The target, a Calx-beta domain-containing protein: MASGRLGTADLSAATITDVYTVPSSTLASVNISVCNRNASAVAIRIAVSDTAVTQGNDEFIEYGASIAGNGVLERTGIALDATKIVTVYSDTANVSVVVTGIEEAV

The starting design, a 73-residue minibinder: MSEKERRMRELFREMEKTQEKKQRKLKEWMERNGYTSTTFDGKKKETEESIKIRREMDREAREIMMRMMREMS

The site was a stretch of the target's strands and adjoining loops. The binder's first helix ran from target Leu27 and Ala79 to Ile61 and Tyr63. Its long loop lay along target Arg45 and Tyr63 to Ser66, and its second helix crossed target Arg75 and Gly77. All structures and binding effects described here were inferred by computation, not observed in experiments.

The first mutant, Q19L+Q23L+M30I+K45L, lowered predicted affinity relative to the starting design. Binder Gln19 and Gln23 had hydrogen-bonded to the backbone of target Ala79 and Glu59, which leucine side chains cannot do. Binder Met30 had rested against target Asn57, Phe60 and Tyr63, while Lys45 only grazed target Gly64. The mutant could not be placed reliably, and no single substitution could be blamed.

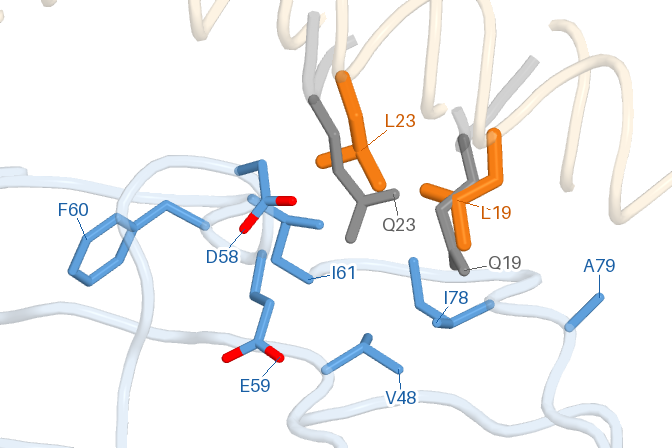
Q23L and Q19L with target Glu59, Ile61 and Ala79, showing old side chains in gray, new ones in orange and target residues in blue. The close-ups each come from a single predicted structure, whose polar contacts are dashed; the discussion ignores those that don't recur across predictions.

With D41V+R62M, predicted affinity fell. Binder Asp41 and Arg62 had only brushed target Arg45 and Thr76, respectively. Both substitutions replaced a charge with a hydrophobic group, but such marginal contacts, and an uncertain new pose, left the loss unexplained.

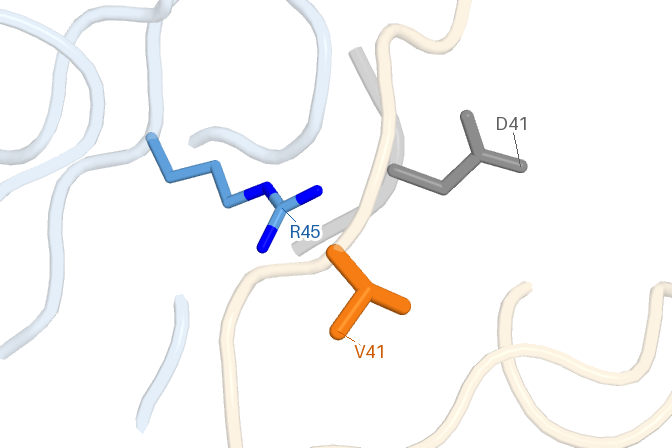
D41V shown with target Arg45.

Q23M raised predicted affinity and became the current lead. Methionine gave up the glutamine's hydrogen bond to the backbone of target Glu59 but still lay against Glu59 and Ile61. Elsewhere, binder Ser37 picked up target Gln55, and binder Arg62 and Met65 settled onto target Thr76. A flexible, nonpolar side chain may have suited the surface of Ile61 well enough to make that bond dispensable.

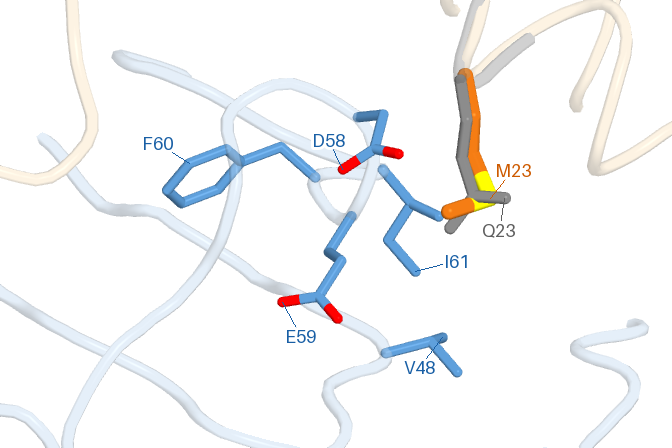
Q23M among target Val48, Glu59, Phe60 and Ile61.

For R9L+M30F+R54E+A61T, predicted affinity fell sharply. Binder Arg9 had hydrogen-bonded to the backbone of target Ala105, and Arg54 had lain against target Glu62 and Arg75, where a reversed charge would trade one repulsion for another. The other two substitutions added bulk, at binder Met30 beside target Phe60 and Tyr63 and at binder Ala61 over target Gly77. Crowding was plausible, but there was no dependable model in which to check it.

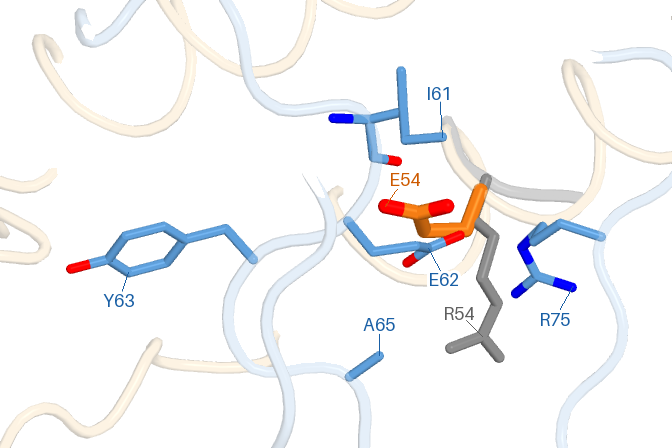
R54E near target Glu62 and Arg75, with the mutant superimposed on the earlier design's pose.

F12M+M23P+K44L+E46Q also brought a large fall in predicted affinity, and its position on the target was unresolved. It removed the binder's Phe12 ring from target Leu27, Ala79 and Leu80, and put proline, a helix breaker, in the middle of the first helix. It also neutralized binder Lys44, at the edge of target Gly64, and Glu46, which had fitted along target Gly64 to Ser66. The proline was an obvious suspect, though it was not tested alone.

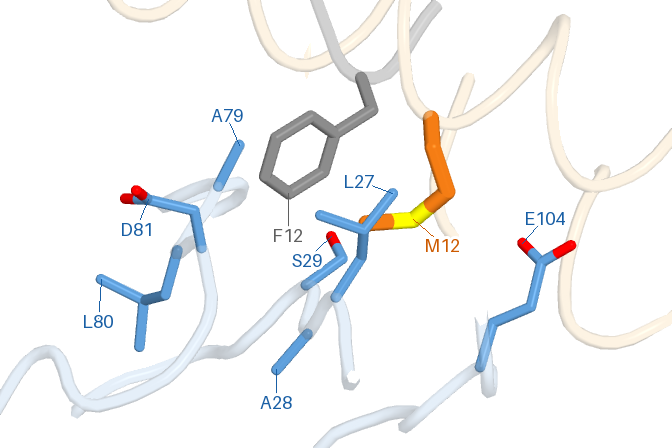
F12M with target Leu27, Ala79 and Leu80.

Predicted affinity fell with Y35W+R62H. Binder Tyr35 had leaned on target Tyr63, and binder Arg62 on target Thr76. The larger indole might have fitted poorly, or the shorter histidine might have lost its reach, but the model was too uncertain to tell.

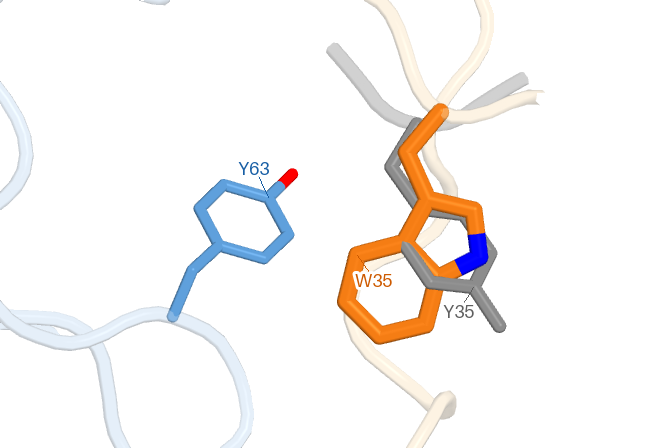
Y35W beside target Tyr63.

L26Y lowered predicted affinity. The tyrosine kept the leucine's contacts with target Phe60 through Tyr63 and added a hydrogen bond to the Tyr63 backbone. One helical turn away, however, binder Lys22 lost its hydrogen bond to the backbone of target Ile61 and its salt bridge to Glu62. The larger ring may have gained its bond at its neighbor's expense.

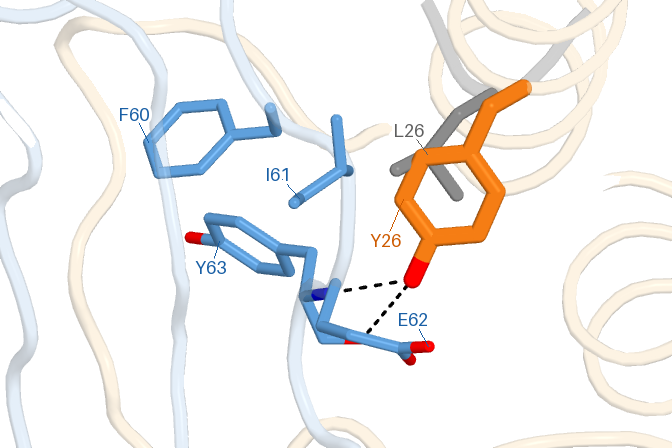
L26Y with target Phe60, Ile61, Glu62 and Tyr63.

E5K left predicted affinity essentially unchanged and was not kept. Binder Glu5 had made no lasting contact, whereas the lysine reached target Glu104. The charges were complementary, but no salt bridge appeared, and a touch at the rim probably counted for little.

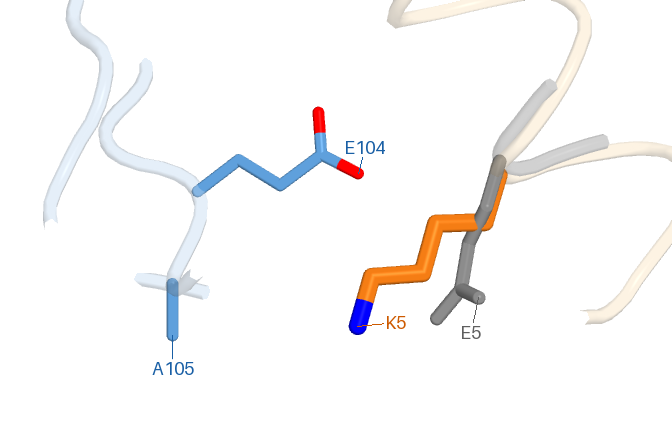
E5K near target Glu104 and Ala105.

With E16F+T36S+T39D+M72A, predicted affinity rose substantially, making this mutant the current lead. Binder Glu16 had sat on target Ala79, close to the like charge of Asp81. Phenylalanine removed that repulsion and spread over target Leu27, Ala79, Leu80 and Asp81, while binder Phe12 shifted from Ala79 and Leu80 toward target Ala28, Ser29 and Glu104. Binder Ser36 and Asp39 preserved backbone hydrogen bonds to target Tyr63 and Arg45, respectively, and Ala72 gave up the methionine's contact with target Ile102. Covering a hydrophobic patch with a ring in place of an acid was an attractive explanation, although the four effects could not be separated.

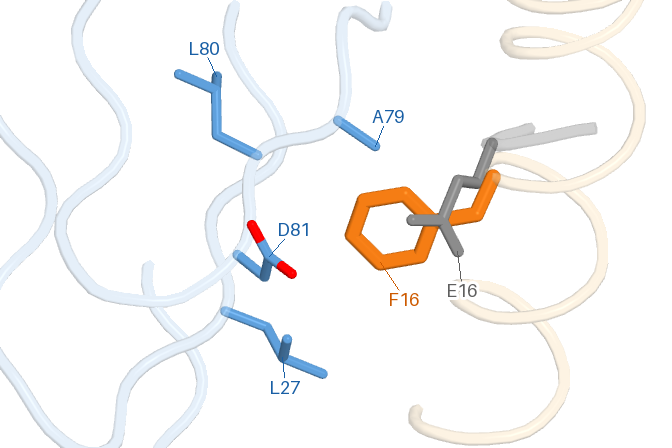
E16F with target Leu27, Ala79, Leu80 and Asp81.

E46K made predicted affinity fall steeply. Binder Glu46 had lain along target Gly64, Ala65 and Ser66, with a main-chain hydrogen bond to Gly64 and a side-chain bond to the Ser66 backbone. Lysine held none of these, and binder Trp29 and Lys44 came away from target Tyr63. Although the glutamate sat near target Glu62, its ability to accept a backbone hydrogen bond apparently mattered more than that repulsion.

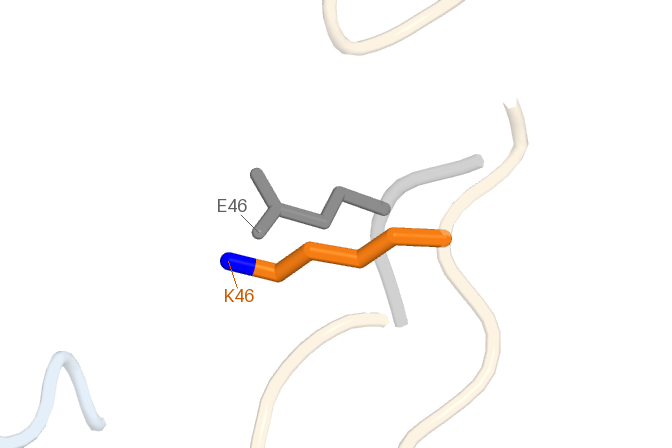
E46K, with the earlier binder superimposed on the new pose.

D39N lowered predicted affinity. The asparagine retained the backbone hydrogen bond to target Arg45 and added one to Tyr63, so the contacts did not account for the decline. The aspartate's negative charge may have been useful near Arg45, even without a salt bridge.

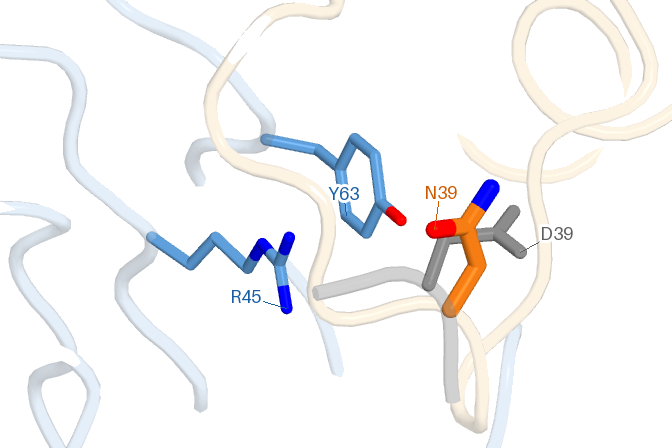
D39N with target Arg45 and Tyr63.

Under M30Y+E46H, predicted affinity fell a long way. Binder Tyr30 lost the methionine's hold on target Asn57, Phe60 and Tyr63, and His46 made no stable contact where the glutamate had gripped target Gly64 to Ser66. Binder Met23 and Leu26 also lifted off target Ile61. The result echoed E46K, though the bulkier residue at position 30 could have contributed.

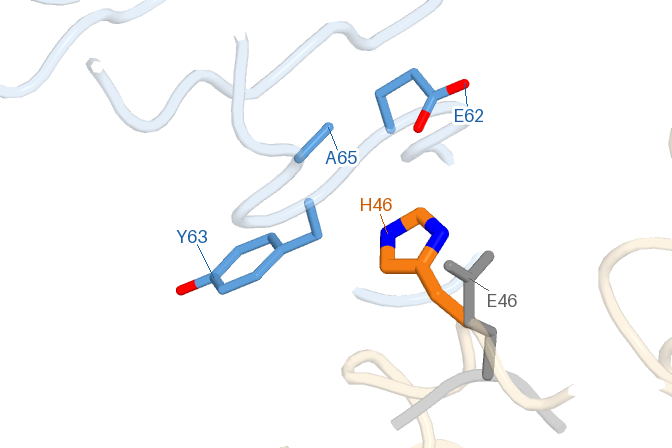
E46H near target Glu62, Tyr63 and Ala65, with the earlier binder superimposed on the new pose.

R9E+M23Q held predicted affinity about level, and the current lead stood. Binder Glu9 lost the arginine's contacts with target Ala105 and Val106. Binder Gln23 restored the hydrogen bond to the backbone of target Glu59, and binder Lys22 re-engaged target Ile61 and Glu62, while Leu26 lost some packing. Gains and losses may have canceled, or neither position mattered much in this background.

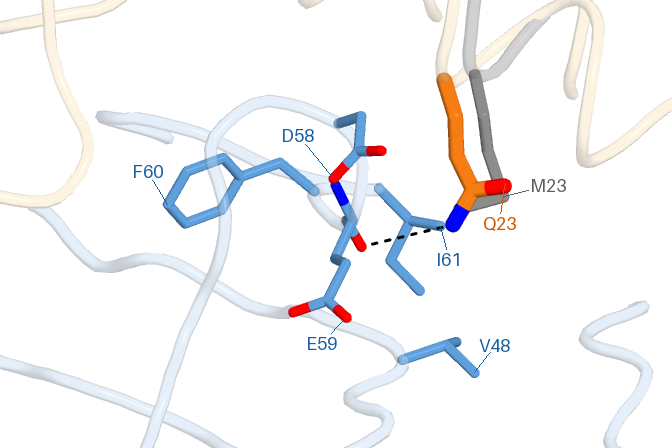
M23Q with target Glu59, Phe60 and Ile61.

For K44T, predicted affinity fell. Threonine kept the lysine's contact with target Tyr63 and added Gly64, while binder Phe40 gained a backbone hydrogen bond to target Tyr89. Nothing in these contacts explained the loss, though the β-branched side chain may have suited the binder's loop less well.

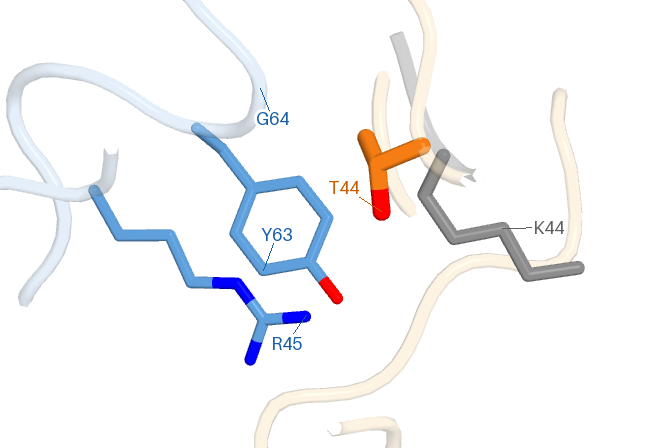
K44T with target Arg45, Tyr63 and Gly64.

F12Y+S37A produced a large rise in predicted affinity and became the current lead. Binder Tyr12 stayed on target Leu27 and Ala28, exchanged Glu104 for Ala79, and hydrogen-bonded to the Ser29 backbone. Binder Ala37 lost the serine's bond to the backbone of target Gln55, but kept its main-chain bonds to Arg45 and Asn57 and nestled against Gly56 and Phe60. Binder Lys22 also regained its bonds to target Ile61 and Glu62. The added hydroxyl and the small nonpolar side chain each seemed suited to their surroundings, but neither was tested separately.

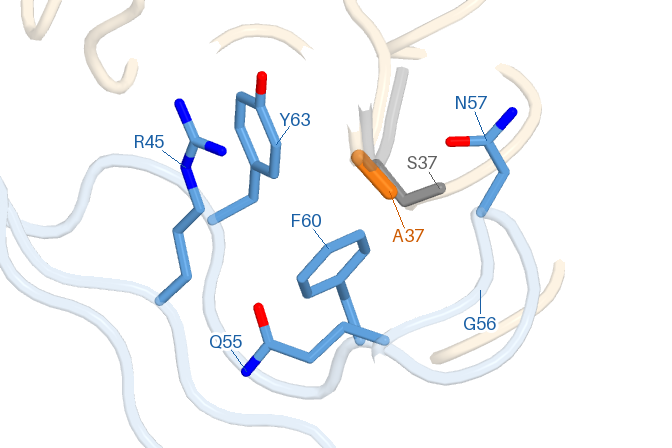
S37A with target Arg45, Gln55, Gly56, Asn57 and Phe60.

With F40Y+E46G, predicted affinity fell heavily. Binder Tyr40 barely reached target Tyr89, on which the phenylalanine had rested. Binder Gly46 kept the main-chain bond to target Gly64 but lost the packing and the bond to Ser66, and binder Lys22 let go of target Ile61 and Glu62. This again suggested a need for the glutamate side chain, although F40Y may have shared the cost.

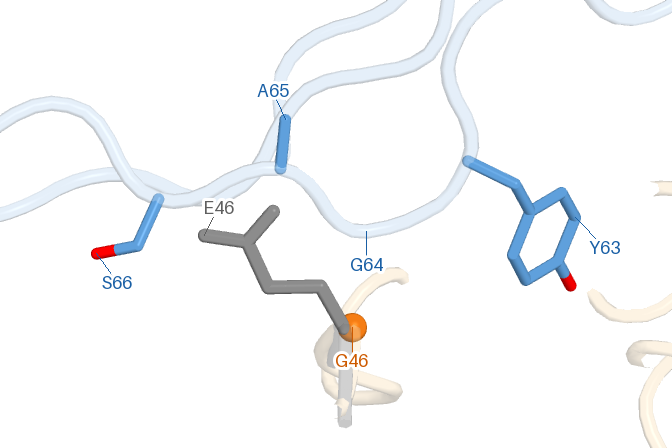
E46G with target Gly64, Ala65 and Ser66.

K27E made no appreciable difference to predicted affinity and was not retained. Binder Glu27 lay against target Asn57 and Asp58 just as the lysine had. The lysine had formed no salt bridge there, which may explain why reversing the charge was tolerated.

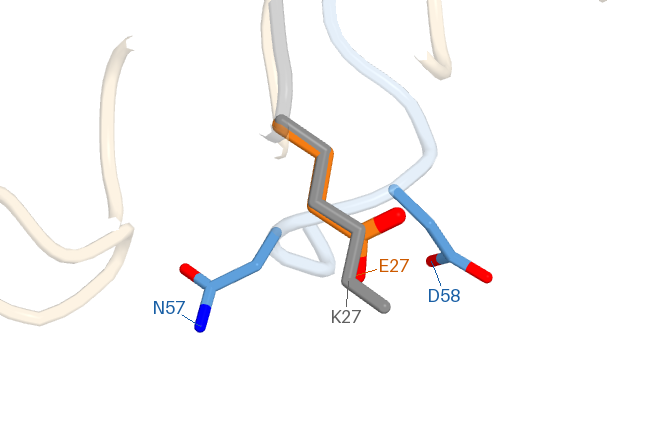
K27E beside target Asn57 and Asp58.

The best design overall therefore carried F12Y+E16F+Q23M+T36S+S37A+T39D+M72A. Its predicted affinity was far above that of the starting design, and its interface was modelled with confidence.

The final sequence: MSEKERRMRELYREMFKTQEKKMRKLKEWMERNGYSATDFDGKKKETEESIKIRREMDREAREIMMRMMREAS

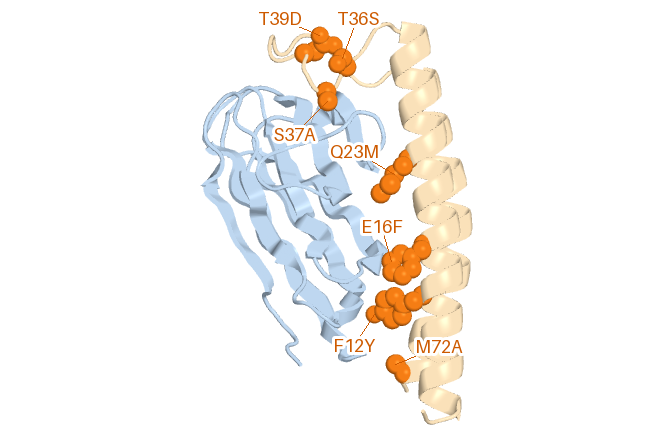
The whole final complex, with the target in pale blue, the binder in pale orange and side chains that differ from the start as orange spheres.

Taken together, the predictions favored a binder that covered the target's Leu27, Ala79 and Leu80 patch with aromatic rings, tyrosine at position 12 and phenylalanine at 16, with no acid beside target Asp81. Further along the helix, the best model used binder Gln19 and Lys22 to bond to the target backbone, with Lys22 also pairing with target Glu62. Nonpolar Met23, Leu26 and Met30 of the binder covered target Phe60, Ile61 and Tyr63, although the advantage of methionine at 23 seemed to depend on context.

In the binder's loop, the predictions favored small residues at 36 and 37, aspartate over asparagine at 39, lysine over threonine at 44 and, most clearly, glutamate at 46 against target Gly64 to Ser66. Every mutant that replaced that glutamate fell sharply in predicted affinity. The models also argued against a tyrosine at 26 and, less directly, against rings at 30 and proline within the helix. Charge reversals at binder positions 5 and 27 offered no predicted benefit, and an extra hydrogen bond was not by itself a sign of a better design.